The starting design was a nanobody that, as modeled, lay against a putative polyhydroxyalkanoate system protein from Parvularcula, using its three binding loops (CDRs) and part of its framework to cover a largely hydrophobic surface.

The target sequence, possibly one domain of that protein, was: MARPVTVTISHEHSKEEARRRLDEGIGKLTSQFGSLAKVKHDWRGDTLDFKVRAMMQSVNGNIDVFDDYVRITVVLPDLLAGMAEKVTNNIQKQGQILLEKK

The starting nanobody was: QVKLEESGGGLVQAGRSLRLSCAASEHLFSFFVMGWFRQAPGKERESVAVIYKIRGHTSYADSVKGRFTISRDNAKKTLYLQMNSLKPEDTAVYYCAALKDLLKLKASWGQGTQVTVSS

Computed backbone of the complex, before any changes:
Amino acid sequence: MARPVTVTISHEHSKEEARRRLDEGIGKLTSQFGSLAKVKHDWRGDTLDFKVRAMMQSVNGNIDVFDDYVRITVVLPDLLAGMAEKVTNNIQKQGQILLEKK
Amino acid sequence: QVKLEESGGGLVQAGRSLRLSCAASEHLFSFFVMGWFRQAPGKERESVAVIYKIRGHTSYADSVKGRFTISRDNAKKTLYLQMNSLKPEDTAVYYCAALKDLLKLKASWGQGTQVTVSS
Repeated sequence: MARPVTVTISHEHSKEEARRRLDEGIGKLTSQFGSLAKVKHDWRGDTLDFKVRAMMQSVNGNIDVFDDYVRITVVLPDLLAGMAEKVTNNIQKQGQILLEKK
Repeated sequence: QVKLEESGGGLVQAGRSLRLSCAASEHLFSFFVMGWFRQAPGKERESVAVIYKIRGHTSYADSVKGRFTISRDNAKKTLYLQMNSLKPEDTAVYYCAALKDLLKLKASWGQGTQVTVSS
């Protein structure tokens, strides 16, 4: 059974800037992954839908962008469900870094 | 330098079998996931088969399912790929890979072994 993980991250950017940073972050992940993973994403207004396929596992999710926070939902396949806390912590940390005010 | 070493490749007629081996250090063999990837000329490297440390769960690309079997020998620290009913489209350089942590997606790779399947 797939296991969703949801994380909320505050930000102090405009929606446009938050979307730009999220788009940049996905681009960096795509470059970092090389041949280990395929990353697809598509914007639907203020929602970024994404899919990561790596090592024969698919991880789907979305990022909803609001005025002062984003909500990130990641659907873990059954095999990786035991990693939910680790994924939650990593998303929180990386998301905060990506969206921090500079 | 190289911590993963593939062997067992070669030229083989379609319909026949090959078994690839990947010798690994104890450190790399303890990694969360190991797998076989392949790259045909002019194509992107693609995953073929993976085996997870958790209960030895295995997964296969659709194109090889039913024909290829991934396995590991913990005593010999060796990963295997049994390739049956080989087809010309299986021709590629086959790579062994090990990943410690899926969240970082950084792999250790072998040098590769060529598999050529003739008609």

Residues are numbered sequentially along each chain, not by an antibody scheme. All structures and binding outcomes here were computed, not measured.

Side chains from all three CDRs and the framework gathered around the target's loop residue Met55, with CDR2 also covering its neighbor Met56. On the target's helices, CDR2 met Leu79, CDR1 met Leu80, and CDR3 reached Phe33, Lys86 and Asn90. The binder's Glu44 and Asp101 formed salt bridges with the target's Lys38 and Lys86, respectively. Each mutant was built on the running best and compared with it.

The first mutant carried p.Tyr52Trp + p.Leu105Pro. In CDR2, Tyr52 had hydrogen-bonded to the backbone of the target's Met55 and rested against Gln57 and Leu79; in CDR3, Leu105 had touched the target's Phe33. The pair was expected to strengthen the complex, and it became the running best. Trp52 gave up the hydrogen bond but spanned the target's Met55, Gln57, Leu79 and Leu80, while Pro105 stayed on Phe33. The binder's Leu99 lost contact with Met55. A broader ring and a stiffer loop could both have helped, but their effects were not separated.

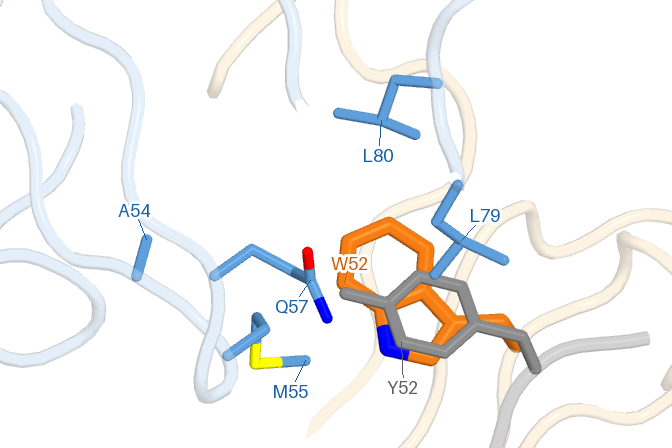
The p.Tyr52Trp change, with the old side chain in gray, the new one in orange, and target residues including Met55, Gln57, Leu79 and Leu80 in blue. These views use one predicted model apiece and draw its polar contacts as dashes; the description keeps to bonds found in a majority of the models.

The change p.Gly35Lys fell in CDR1, where the glycine had only grazed the target's Met55. The sequence containing it was predicted to bind far more loosely, and no reliable pose emerged. A long, charged side chain probably found neither room nor a partner beside this hydrophobic patch.

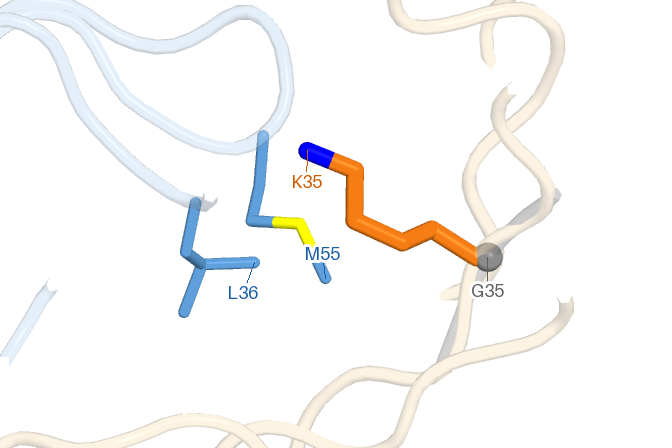
The p.Gly35Lys change, laid onto the earlier design's pose, with the target's Leu36 and Met55.

In p.Met34Ile + p.Trp52Val, a CDR1 methionine that scarcely reached the target's Met55 was replaced along with the tryptophan stretching from Met55 to Leu80. With these changes, predicted binding weakened sharply, and the binder could not be placed with confidence. Valine was presumably too short to cover the same surface, although the change at position 34 may have contributed.

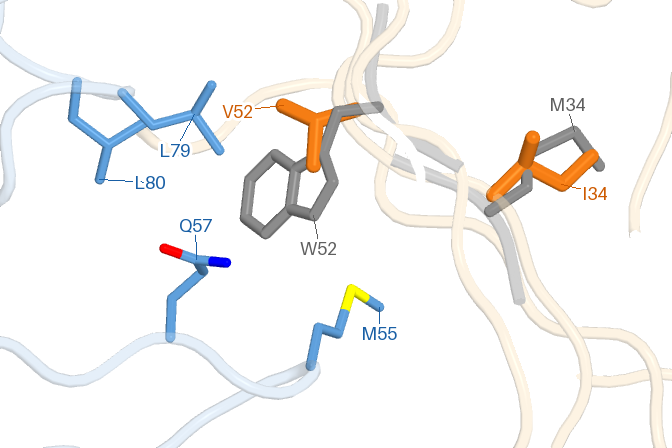
The p.Met34Ile + p.Trp52Val changes, with the target's Met55, Gln57, Leu79 and Leu80.

A single change, p.Trp52Met, put a flexible hydrophobic chain where the ring had met the target's Met55, Gln57, Leu79 and Leu80. Grafting it onto the running best greatly loosened the predicted grip and left the pose uncertain. Hydrophobicity alone seemed insufficient at this position, which probably needed a broad, flat surface.

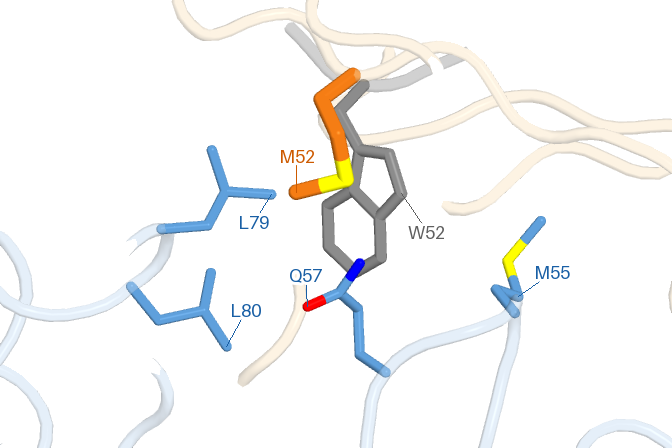
The p.Trp52Met change, with the target's Met55, Gln57, Leu79 and Leu80.

In CDR3, p.Leu103Phe replaced a leucine lying along the target's helical Lys86, Val87 and Asn90. When it was modeled, the complex was stabilized, and the mutant became the running best. Phe103 kept those partners and added the target's Met83, although the binder's Leu102 came away from Leu80. The larger ring likely covered more of the helix face, including the nonpolar stem of the lysine.

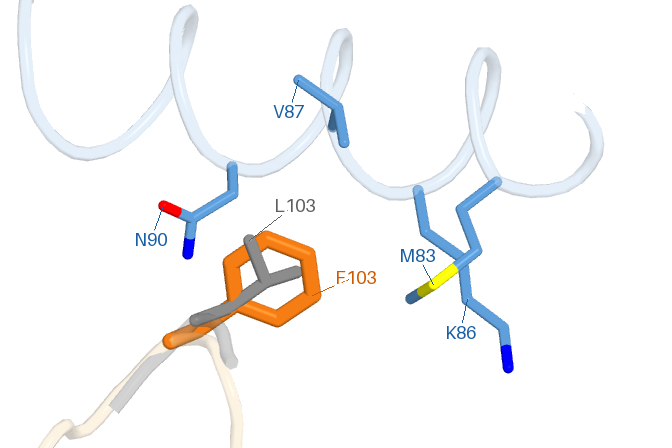
The p.Leu103Phe change, with the target's Met83, Lys86, Val87 and Asn90.

The combination p.Trp52Ala + p.Phe103Leu removed both the ring on the target's Met55, Gln57, Leu79 and Leu80 and the ring on its Met83, Lys86, Val87 and Asn90. For this binder, the pair was predicted to hinder binding severely, and it yielded no dependable pose. Leu103 had been compatible with a pose earlier, which made alanine the likelier main cause, though it was not tested alone.

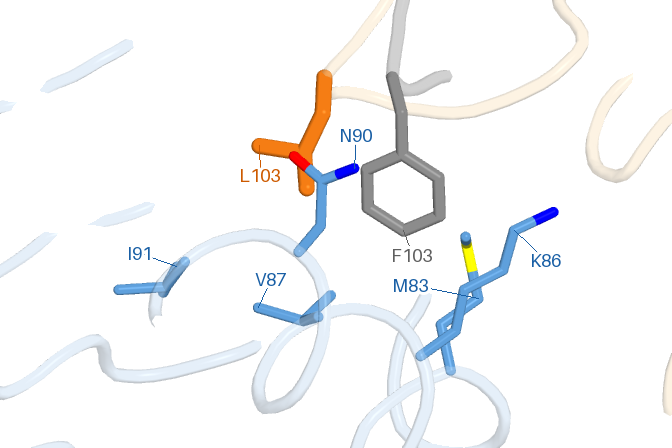
The p.Phe103Leu change of this pair, with target residues including Met83, Lys86, Val87 and Asn90.

The change p.Ile54Phe enlarged a CDR2 residue that had rested on the target's Leu79 and Met83. It was expected to weaken the complex greatly, and the binder's placement became uncertain. A rigid ring may have fitted poorly where the compact, branched isoleucine had sat.

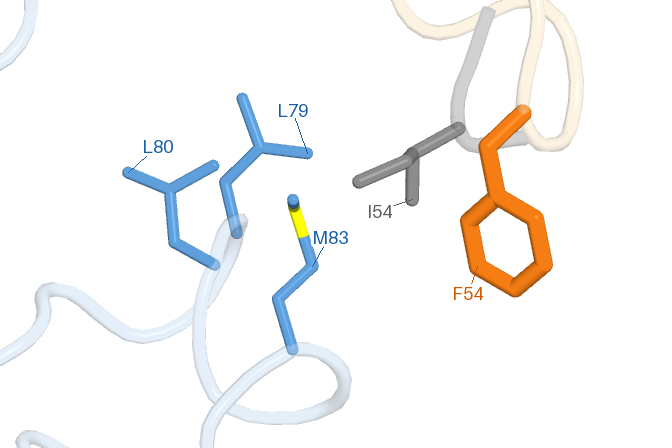
The p.Ile54Phe change, with the target's Leu79, Leu80 and Met83.

Next, p.Trp52Met recurred, now alongside Phe103, again removing the ring from the target's Met55, Gln57, Leu79 and Leu80. This sequence was predicted to bind far more loosely and gave no trustworthy pose. The improved CDR3 contact apparently could not make up for the missing tryptophan.

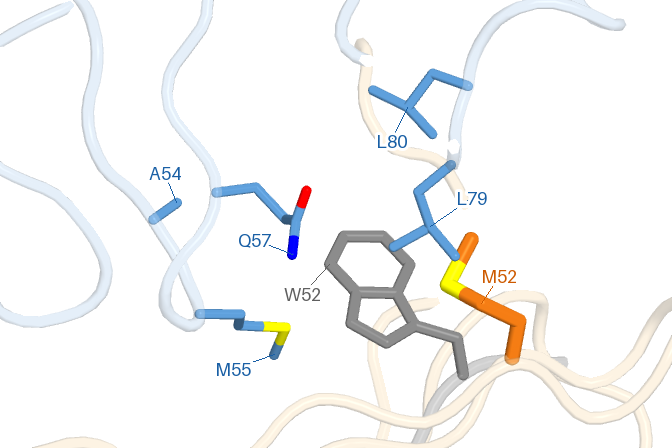
The p.Trp52Met change, with target residues including Met55, Gln57, Leu79 and Leu80.

At the base of CDR3, p.Ala97Trp replaced a small residue that had made no consistent contact with the target. With it, predicted binding improved, and the mutant became the running best. Trp97 reached the target's loop residues Leu36 and Met55. Its neighbors adjusted: the binder's Leu99 traded Leu36 for Met55, and Phe37 lost Met55. The ring probably filled hydrophobic space that alanine had left vacant.

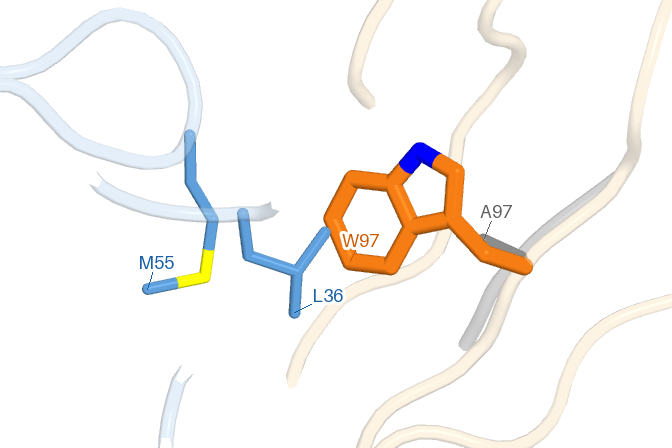
The p.Ala97Trp change, with the target's Leu36 and Met55.

The change p.Trp52Leu put a branched aliphatic residue in place of the ring on the target's Met55, Gln57, Leu79 and Leu80. Grafted onto the running best, it loosened the predicted grip substantially. Leu52 retained only Leu79, while the binder's Ile54 lost Leu79 and its Leu99 lost Met55. A new hydrogen bond from the binder's Ser59 to the target's Gln57 did not appear to offset the lost packing.

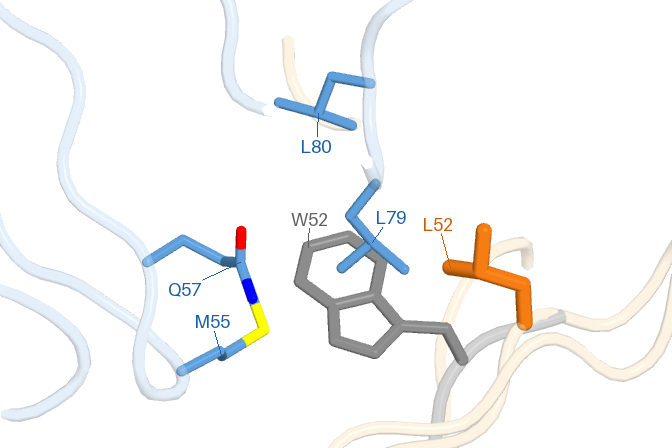
The p.Trp52Leu change, with the target's Met55, Gln57, Leu79 and Leu80.

In p.Trp52Tyr + p.His57Met, the original tyrosine returned to the same Met55-to-Leu80 patch, and methionine replaced a CDR2 histidine that had touched the target's Leu79. When the pair was modeled, the complex was destabilized. Tyr52 hydrogen-bonded to the target's Gln57 and Met55 backbone and kept Leu79, but missed Leu80; Met57 stayed on Leu79. The binder's Leu102 moved from Met83 to Leu80, and its Leu99 lost Met55. Broad packing may have been worth more than hydrogen bonds here, though the effect of Met57 was not isolated.

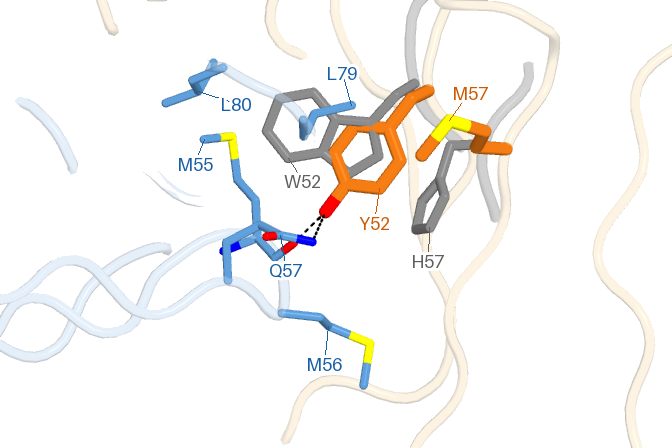
The p.Trp52Tyr + p.His57Met changes, with the target's Met55, Met56, Gln57, Leu79 and Leu80.

Two aromatic residues entered CDR2 with p.Val50Tyr + p.Ile54Phe. Val50 had lain against the target's Met55 and Met56, and Ile54 against Leu79. For this binder, the pair was predicted to hinder binding greatly. Tyr50 kept both methionines, but Phe54 only brushed Leu79; the binder's Trp52 lost Leu80, and its Phe37 and Ala107 lost Leu36. The added bulk may have shifted the whole binder. Since Phe54 had already fared badly alone, no separate cost could be assigned to Tyr50.

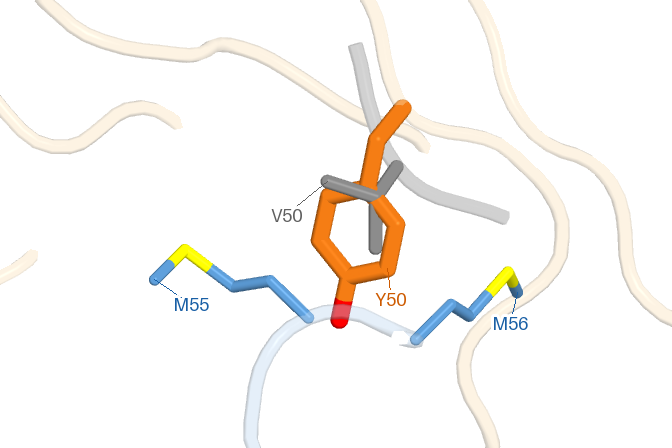
The p.Val50Tyr change of this pair, with the target's Met55 and Met56.

The change p.Arg55Tyr altered a CDR2 arginine at the fringe of the target's Asp78 and Leu79. It was expected to weaken the complex. Tyr55 found no lasting partner, though the binder's Leu102 gained the target's Met55. Arginine may have offered a loose attraction to the acidic Asp78, but no salt bridge had been seen.

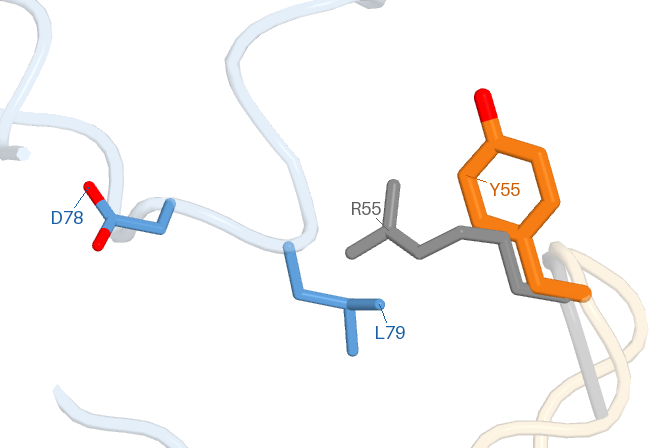
The p.Arg55Tyr change, with the target's Asp78 and Leu79.

With Trp97 now present, p.Trp52Met again replaced the ring on the target's Met55, Gln57, Leu79 and Leu80. The sequence was predicted to bind more loosely, though by a smaller margin than before. This time a pose persisted, with Met52 touching only Leu79; the binder's Ile54 gained Met83 and its Phe32 lost Leu80. Trp97 may have helped anchor the binder, although it had not prevented a large predicted loss with Leu52.

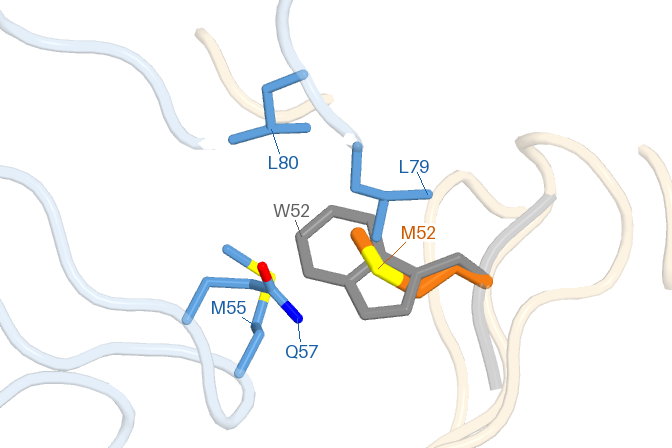
The p.Trp52Met change, with the target's Met55, Gln57, Leu79 and Leu80.

The pair p.Lys53Arg + p.Gly56Asp altered CDR2 positions that had no regular contact with the target. With it, predicted binding held roughly steady, and the running best was retained. Neither new residue engaged the target, although the binder's Leu102 picked up Met55. Both positions probably faced solvent, where charge is easily accommodated.

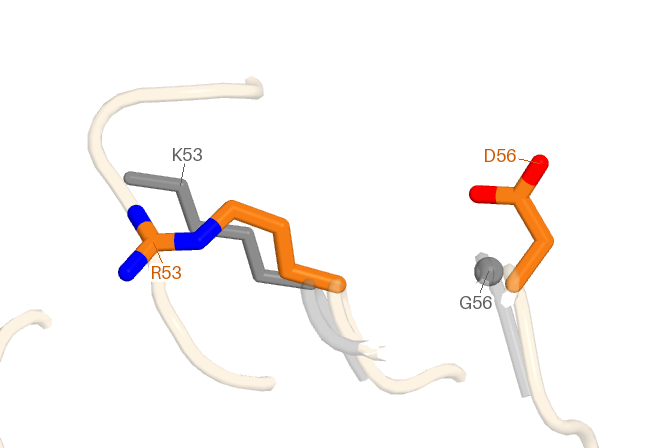
The p.Lys53Arg + p.Gly56Asp changes, with no target residue close enough to be drawn.

In CDR3, p.Pro105Ile replaced the proline that by then rested on the target's helical Gln32 and Phe33. Grafting it onto the running best loosened the predicted grip markedly. Ile105 kept Phe33 but lost Gln32, and the loss came despite a regained salt bridge between the binder's Glu44 and the target's Lys38. Proline's compact ring and restricted backbone may have held the loop against the helix in a way that isoleucine could not.

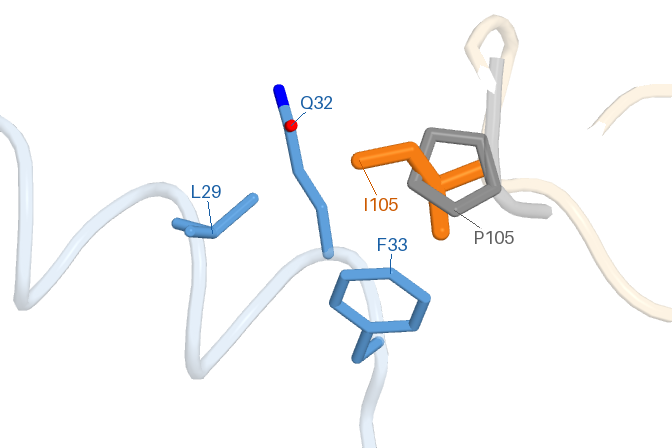
The p.Pro105Ile change, with the target's Leu29, Gln32 and Phe33.

The change p.Val33Ile added one carbon to a CDR1 residue that sat against the target's Met55. When it was modeled, the complex was greatly destabilized. Ile33 still touched Met55, so the contacts did not explain the result; crowding around the methionine was one possibility.

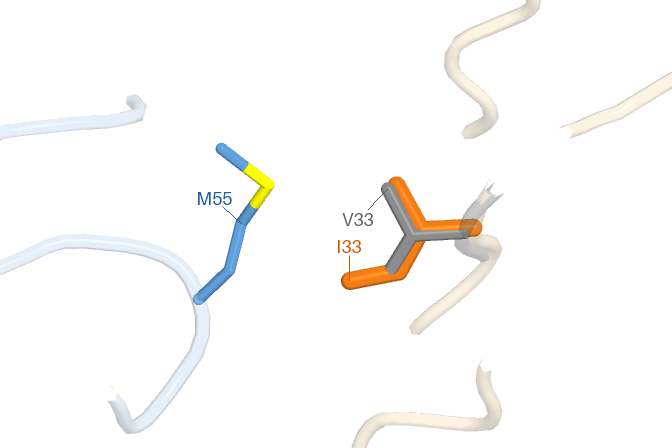
The p.Val33Ile change, with the target's Met55.

The best design overall carried p.Tyr52Trp + p.Ala97Trp + p.Leu103Phe + p.Leu105Pro. It was predicted to bind far better than the starting nanobody, although confidence in its modeled interface was only moderate.

Its sequence was: QVKLEESGGGLVQAGRSLRLSCAASEHLFSFFVMGWFRQAPGKERESVAVIWKIRGHTSYADSVKGRFTISRDNAKKTLYLQMNSLKPEDTAVYYCWALKDLFKPKASWGQGTQVTVSS

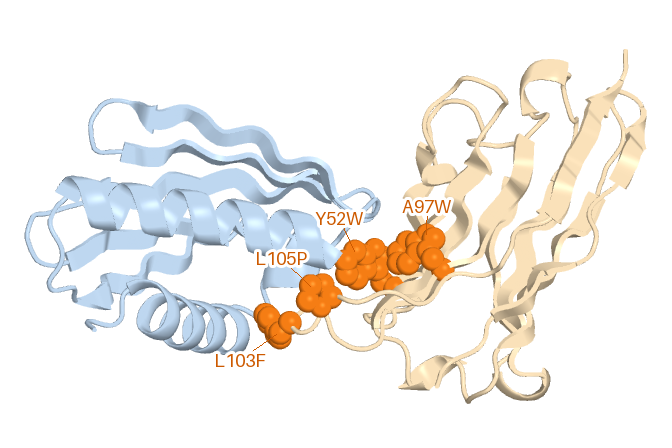
The whole final complex, with the target in pale blue, the binder in pale orange, and the side chains that differ from the start as orange spheres.

Taken together, the predictions favored close hydrophobic packing around the target's Met55 and the patches flanking it; the final interface had neither starting salt bridge. At binder position 52 they favored tryptophan, broad enough to span the target's Met55, Gln57, Leu79 and Leu80. They also favored tryptophan at 97, against Leu36 and Met55; phenylalanine at 103, against Met83, Lys86, Val87 and Asn90; and proline at 105, against Gln32 and Phe33. The binder's Phe32, Val50, Leu99, Leu102 and framework residues Phe37 and Trp109 supplied supporting hydrophobic contacts.

Extra bulk was favored only where there seemed to be room for it. The predictions supported keeping the binder's Val33, Gly35 and Ile54 compact and retaining Arg55 near the target's Asp78, while positions 53 and 56 tolerated the charged pair tried. They argued against non-aromatic side chains at 52, lysine at 35, phenylalanine at 54, tyrosine at 55, and isoleucine at either 33 or 105.